# Reshaping a minibinder for pyridoxamine 5'-phosphate oxidase

A glycine sits in a helix on the surface of pyridoxamine 5'-phosphate oxidase from Bacillota, its backbone unshielded by any side chain. The patch around it is the target of a 72-residue minibinder. Every structure and binding effect described here is a computed prediction, and none has been measured.

The target sequence: MEKLNYFEAEKEVIDSISKNKLMVLATSFENRVTARTMSIINKGITIFFQTDKNFIKYQQIERNPNVALCIENIQIEGIAKIKGHPYENSFFTDTFKIKHKGSYENYSHLTDEIVIEVEPHFITFWKYNETDRKPYRDFINVRERKAYREYYLKTI

The starting binder: SKLTPEEIAKLREILAKLEELAKIPRKDEQNQTEVDQLSDEALDIMEDALAAGDETAKELKQEKDAIIKRMQ

Backbone model:
Amino acid sequence: MEKLNYFEAEKEVIDSISKNKLMVLATSFENRVTARTMSIINKGITIFFQTDKNFIKYQQIERNPNVALCIENIQIEGIAKIKGHPYENSFFTDTFKIKHKGSYENYSHLTDEIVIEVEPHFITFWKYNETDRKPYRDFINVRERKAYREYYLKTI
Amino acid sequence: SKLTPEEIAKLREILAKLEELAKIPRKDEQNQTEVDQLSDEALDIMEDALAAGDETAKELKQEKDAIIKRMQ
Repeated sequence: MEKLNYFEAEKEVIDSISKNKLMVLATSFENRVTARTMSIINKGITIFFQTDKNFIKYQQIERNPNVALCIENIQIEGIAKIKGHPYENSFFTDTFKIKHKGSYENYSHLTDEIVIEVEPHFITFWKYNETDRKPYRDFINVRERKAYREYYLKTI
Repeated sequence: SKLTPEEIAKLREILAKLEELAKIPRKDEQNQTEVDQLSDEALDIMEDALAAGDETAKELKQEKDAIIKRMQ
């Protein structure tokens, strides 16, 4: 594996997250896994969304905070933290109402709406080289603050 | 009205799509994504008119909100 500059790798992840309005969220408890598309915002690498506390995703997070998020070629493993009502978090309301004005207006006022914060701990980027088109993966270990590249050499 | 005829027609189209989506349970992730995108588009169109107190925009907004409430 090739070592990467952690700061540059993290910045690429942040830029990629910031460009996307949606990510697929996977949650689980015991042997049941569920997934759905979520409207997301971010502060640096930290990801936020809102949900009704009566939905399966909230109930699964409450029992098992380990989650995955993905969009296109980016895969995120993280820990979900239950925060509070959207109106109790000024960063959330100020950011979410701009990025997701419809969802904010429709749901953020509801009593059962709760903010979930996801702290990533491991990230995978699937990429290919623009010149020779060979596939590779970047791995970002957030907990260790280390990043690596691995070249995928199945068939050239 | 501060909304053009074209904007009103687009809002009516969005409302019709939301009406169709309202027939499907909200727990389906497919509905949440499309509902959110349609809601964003509707608010983009009527935001300035709503801020100005436009009566047509208020009526269309009330219609949207009633549809959304049925999805809860």

That glycine is the target's G102. In the starting model, the binder's second helix lies across it and its neighbours K101, S103, E105 and N106. The third helix also meets E105 and N106, while the loop before the second helix reaches the target's Y107.

Each mutant carries one replacement and is compared with the incumbent, the best design so far. A replacement is carried forward only when its mutant becomes the incumbent.

## 1. What does asparagine do at position 40?

D40N is predicted to impair binding. In the binder's second helix, D40 forms a salt bridge with the target's K21 and hydrogen bonds with the backbone of K101 and G102. Asparagine is similar in size but neutral, and keeps only the bond to G102, which suggests that the charge matters.

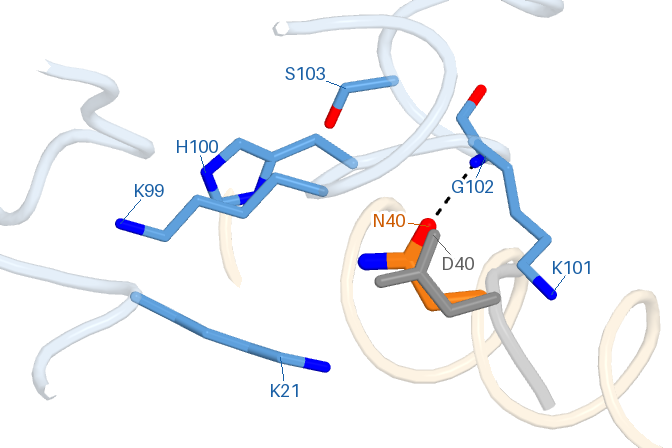
D40N near the target's K21, K101 and G102, with the old side chain gray, the new one orange and target residues blue. Only one of the repeated predictions is pictured each time, with dashes for its possible hydrogen bonds; the text goes by what most predictions agree on, which may be fewer bonds.

## 2. How does phenylalanine fare at position 29?

E29F is expected to make little difference. This loop glutamate only grazes the target's R36, and the aromatic ring finds no lasting partner. Elsewhere the binder's Q32 gains a hydrogen bond to the target's Y107, with no evident net benefit.

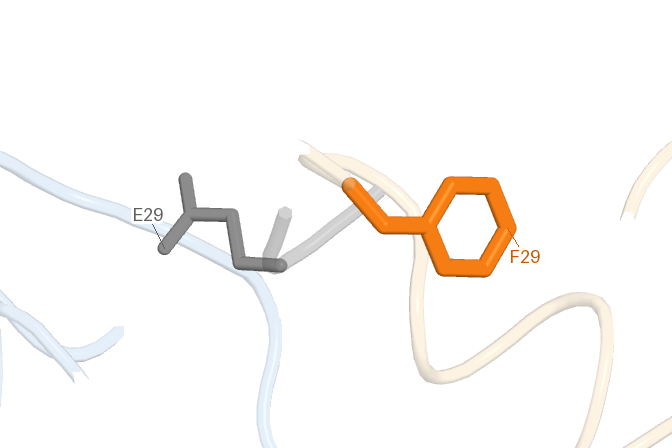
E29F, with the old binder laid onto the new pose and no target residue close enough to draw.

## 3. What happens with proline at position 40?

D40P is predicted to be very harmful. The binder can no longer be placed reliably on the target. Proline cannot reproduce aspartate's bonds to the target's K21, K101 and G102, and because it lacks a backbone amide hydrogen, it probably disturbs the second helix too.

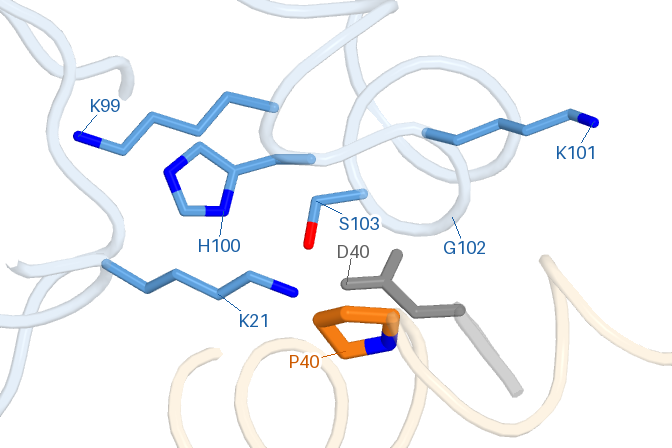
D40P beside the target's K21, K101 and G102.

## 4. What does leucine bring to position 68?

I68L is expected to hurt badly. The original isoleucine, in the third helix, rests against the target's N106, whereas the mutant's binding geometry is uncertain. Leucine has the same atoms but branches one carbon farther from the backbone, so shape is the likely issue.

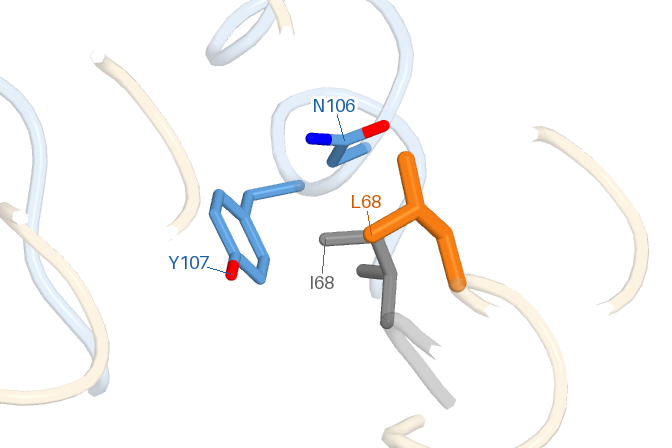
I68L with the target's N106 and Y107.

## 5. How does threonine behave at position 47?

E47T is predicted to be harmless, though no improvement. The short, neutral threonine gives up a salt bridge from the second helix to the target's K101. The binder's D44 also pairs with that lysine, which may explain why the loss costs so little.

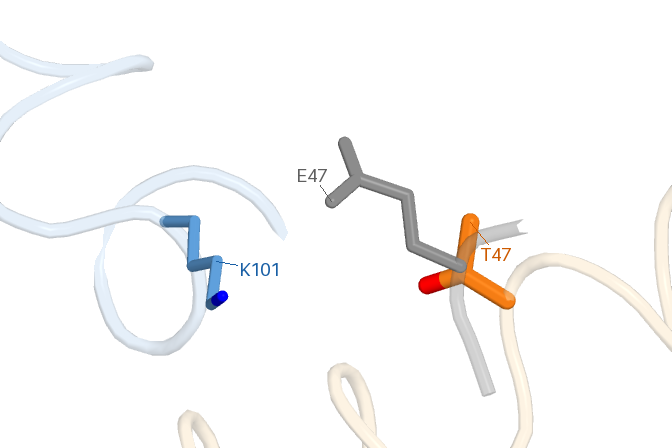
E47T next to the target's K101.

## 6. What follows from valine at position 39?

S39V is predicted to impair binding. From the second helix, serine nestles against the target's G102 and hydrogen bonds to N106. The valine mutant has no dependable docked arrangement, plausibly because a branched side chain with no hydroxyl suits this close approach poorly.

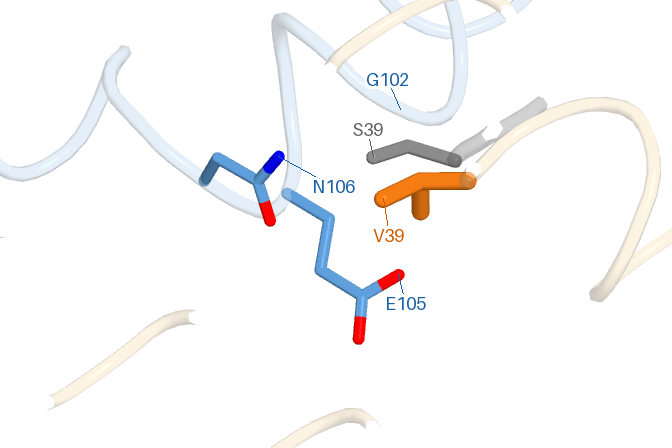
S39V among the target's G102, E105 and N106.

## 7. How does valine fare at position 68?

I68V is expected to leave binding about where it was. Valine leans on the target's N106 just as isoleucine does. Both branch at the first side-chain carbon and leucine does not, so early branching may be what this position needs.

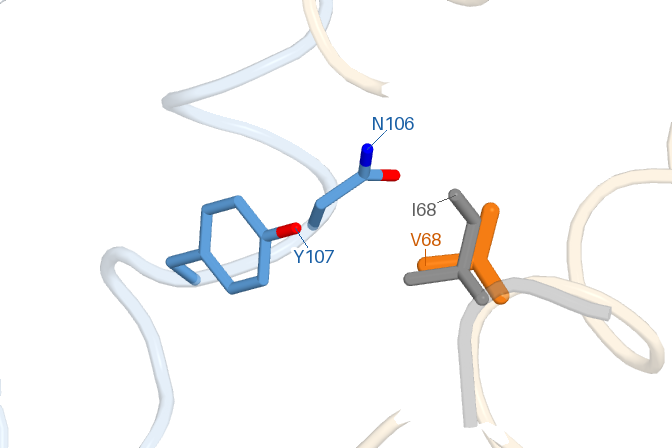
I68V beside the target's N106 and Y107.

## 8. What does histidine do at position 39?

S39H is predicted to impair binding severely. Serine's snug fit with the target's G102 and N106 gives way to a complex that cannot be modelled with confidence. Histidine can form hydrogen bonds, but its ring is probably too large for the space.

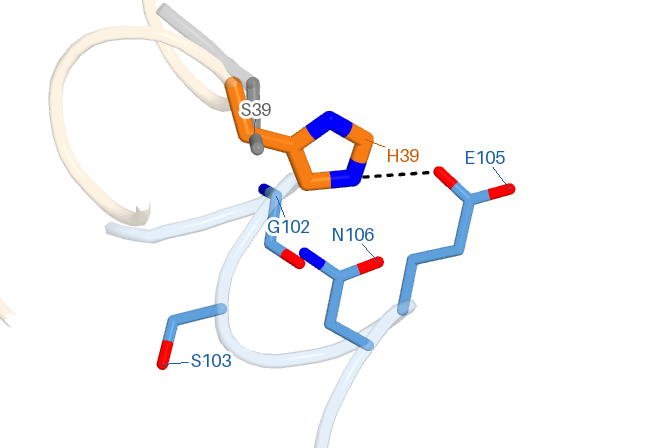
S39H with the target's G102, S103, E105 and N106.

## 9. What happens with glutamine at position 47?

E47Q is expected neither to help nor to hurt. Glutamine keeps glutamate's length without its charge, and the salt bridge to the target's K101 fades to a glancing contact. As with threonine, that pairing looks dispensable.

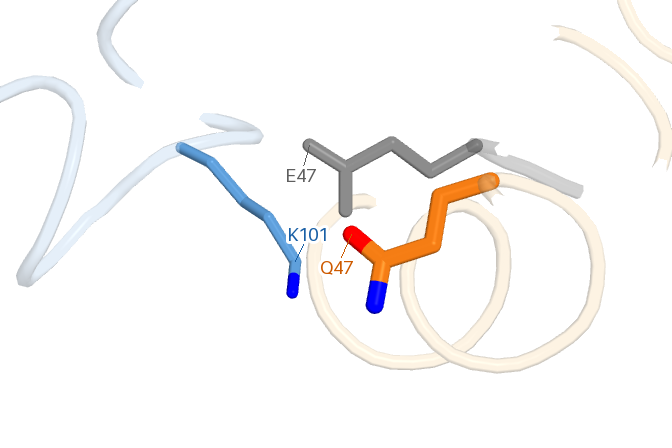
E47Q near the target's K101.

## 10. What does tyrosine bring to position 32?

Q32Y is predicted to be roughly neutral, so the starting design remains the incumbent. Early in the second helix, glutamine just brushes the target's F55 and K57. Tyrosine could in principle stack with F55, but it settles against nothing on the target.

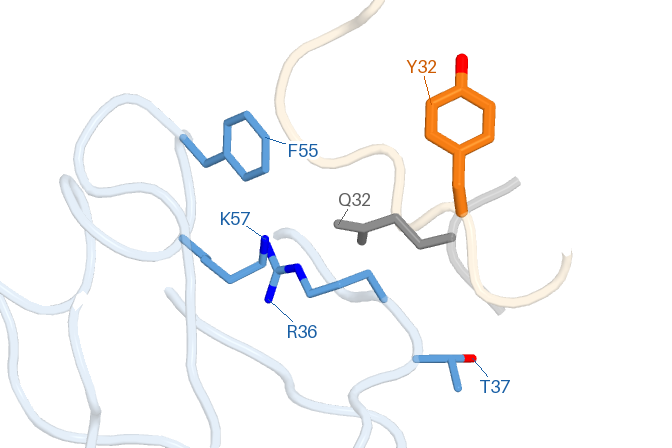
Q32Y with the target's R36, T37, F55 and K57.

## 11. How does glutamate behave at position 27?

K27E is predicted to improve binding, and this mutant becomes the incumbent. The loop lysine has no persistent partner, while glutamate lies against the target's F55. The binder's Q32 also gains a hydrogen bond to the target's Y107, although D40 loses its bond to the K101 backbone. Reversing the charge may make the loop more compatible with a region that holds the target's positive R36 and K57.

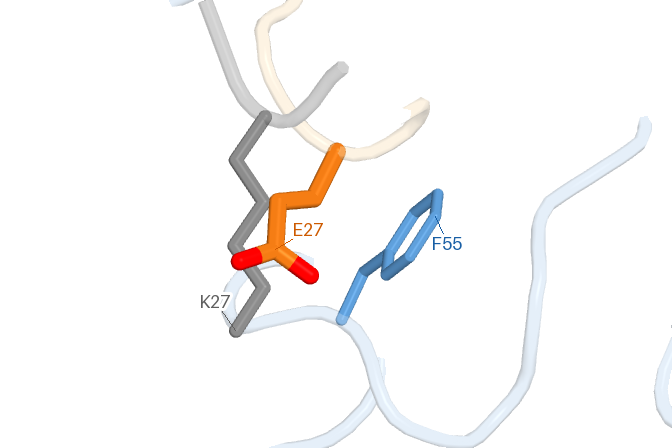
K27E beside the target's F55.

## 12. What follows from aspartate at position 29?

E29D is expected to have little effect and is not kept. In the new incumbent, E29 rests on the target's R36 and forms a salt bridge with K57. Aspartate, one carbon shorter, holds neither. The contacts do not explain why that loss is tolerated.

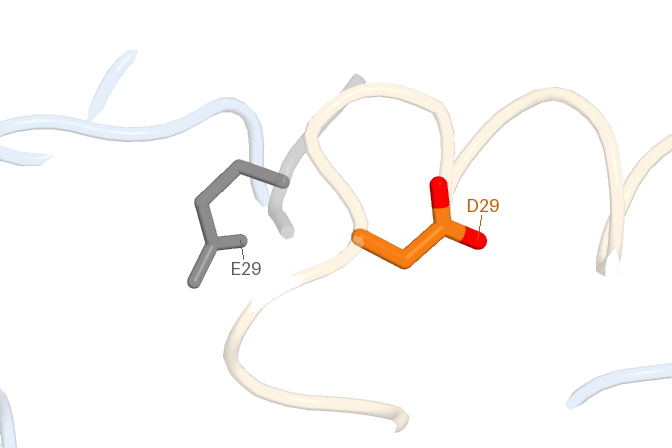
E29D, with the old binder superimposed on the new pose and no target residue within drawing range.

## 13. What does valine do at position 26?

R26V is predicted to be harmful. This loop arginine lies along the target's F55 and Y107 and pairs with E113, and the short, uncharged valine loses all of that.

Its binder neighbours shift too: E27 leaves F55, and Q32 lets go of Y107. E29 picks up the target's F55 and I56 backbone, and T33 bonds to the T37 backbone, apparently without making up the difference.

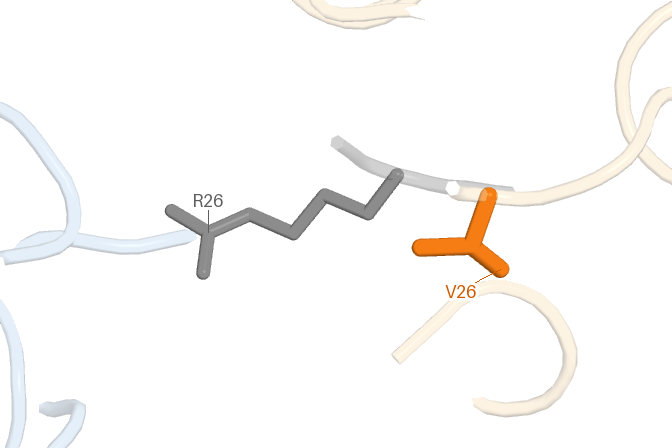
R26V, with the old binder laid onto the new pose and no target residue near enough to show.

## 14. How does leucine fare at position 39?

S39L is expected to hurt a great deal. Leucine touches the target's G102, N106 and Y107, but forfeits serine's hydrogen bond to N106. The binder's L43 comes away from the target's E105, while E29 gains contacts with F55 and the backbone of I56 and K57. Taken with valine and histidine, this suggests that extra bulk here unseats the helix.

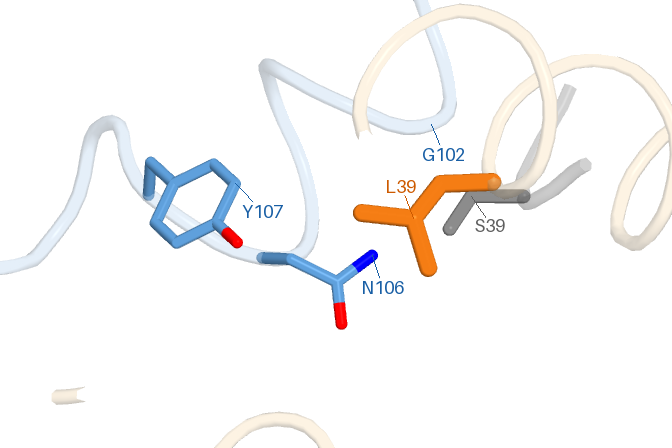
S39L among the target's G102, N106 and Y107.

## 15. What happens with valine at position 33?

T33V is predicted to be helpful, and joins K27E in the incumbent. Threonine at this second-helix position sits against the target's L22, while valine sits against T37, both on strands. Exchanging a hydroxyl for a methyl preserves the shape and probably suits the nonpolar parts of those side chains better.

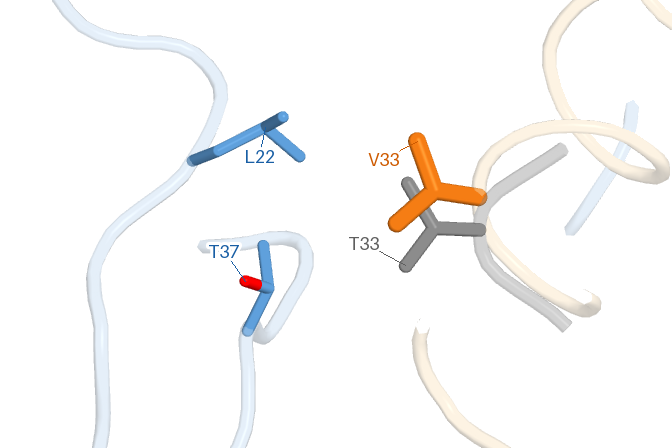
T33V with the target's L22 and T37.

## 16. What does methionine bring to position 35?

V35M is expected to help, and the incumbent becomes K27E+T33V+V35M. Valine, in the second helix, only skims the target's Y107, and methionine makes no sustained contact with the target. However, the binder's M71, in the third helix, now meets Y107. The benefit may therefore be indirect, through altered packing between the binder's helices.

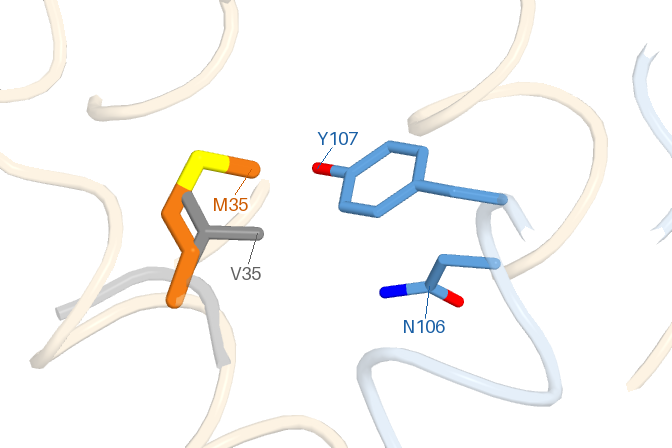
V35M near the target's N106 and Y107.

## 17. How does aspartate at position 29 behave in this incumbent?

This time E29D is predicted to impair binding greatly. Aspartate retains glutamate's contact with the target's R36 and its salt bridges to R36 and K57, but the binder's Q32 loses its hydrogen bond to Y107. That alone hardly explains so large an effect. A replacement tolerated in one background need not be tolerated in another.

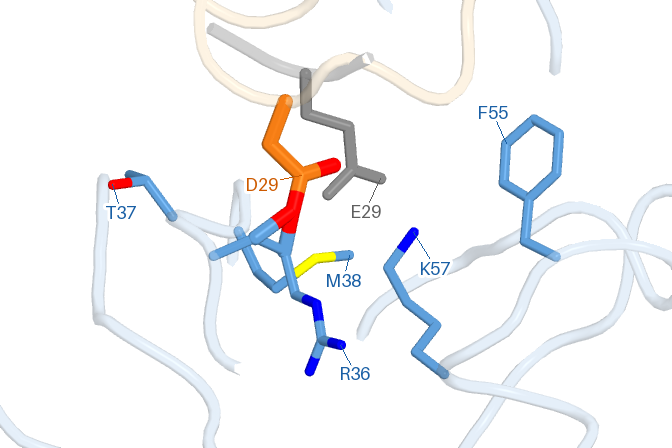
E29D with the target's R36, T37, F55 and K57.

## 18. What follows from phenylalanine at position 64?

K64F is predicted to be very harmful. Lysine reaches from the third helix to hydrogen bond with the target's N106, while phenylalanine makes only faint contact with E105 and N106. A rigid, nonpolar ring seems a poor substitute for a flexible amine beside an acid and an amide.

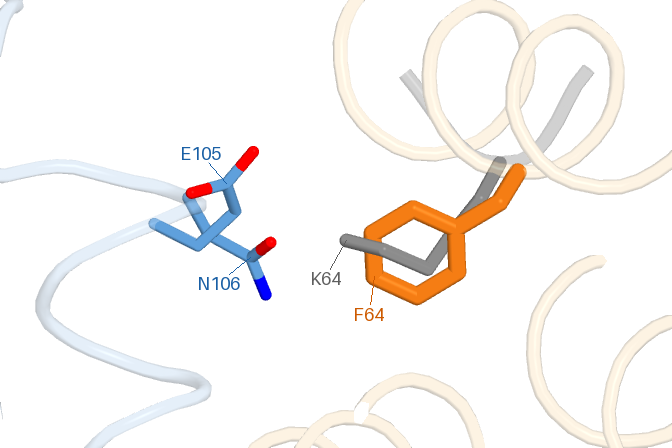
K64F beside the target's E105 and N106.

## 19. What does lysine do at position 55?

E55K is expected to hurt and is not kept. Neither side chain at this third-helix position engages the target consistently, so the contacts offer no explanation. The charge reversal might affect the binder's own fold or its longer-range electrostatics.

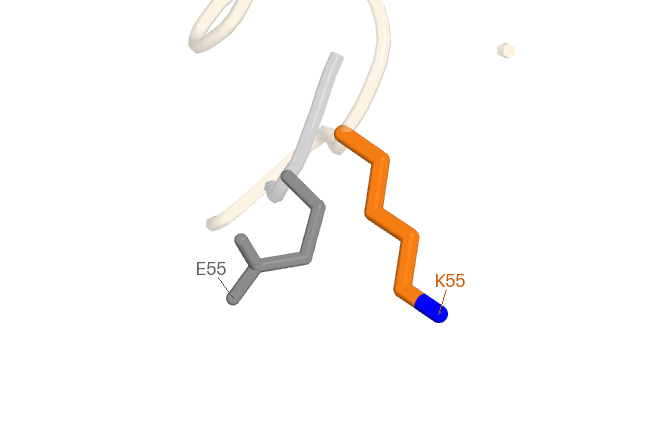
E55K, with no target residue close enough to draw.

## What this target wants

The best design is K27E+T33V+V35M. Together these replacements are predicted to improve binding greatly over the start, and the interface is modelled with confidence.

Its sequence: SKLTPEEIAKLREILAKLEELAKIPREDEQNQVEMDQLSDEALDIMEDALAAGDETAKELKQEKDAIIKRMQ

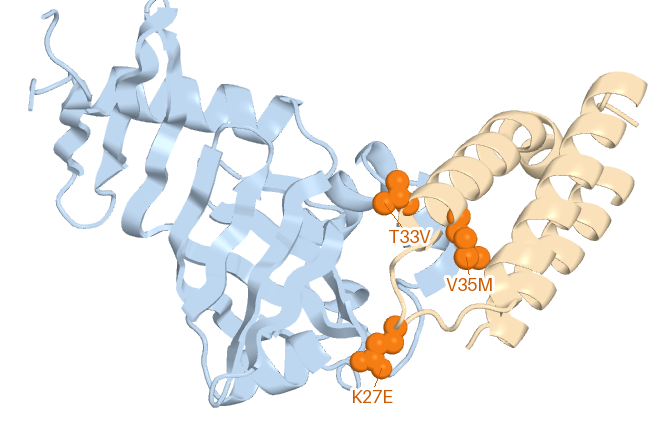
The final complex, with the target pale blue, the binder pale orange and the side chains of K27E+T33V+V35M as orange spheres.

Against the target's G102 helix, the predictions favor a close, polar fit. Binder position 39 does best as a small serine bonded to N106, and position 40 as an aspartate linking K21 with the G102 backbone. From the third helix, they favor a hydrogen-bonding lysine at 64 and an early-branching isoleucine or valine at 68, both facing the target's N106. The binder's D36, L43, D44 and K61 also line this helix in the model but are untested, while the charge at 47 appears optional.

In and around the binder's loop, the predictions favor arginine at 26 to span the target's F55, Y107 and E113, glutamate at 27 beside F55, and, in the final background, the longer acid glutamate at 29 for R36 and K57. Nonpolar valine at 33 suits the target's L22 and T37, and methionine at 35 seems to contribute indirectly.

They argue against bulk at 39, asparagine or proline at 40, leucine at 68, phenylalanine at 64, valine at 26 and lysine at 55. None of the aromatic side chains tried is expected to help: this site appears to reward matching charge and close fit more than added size.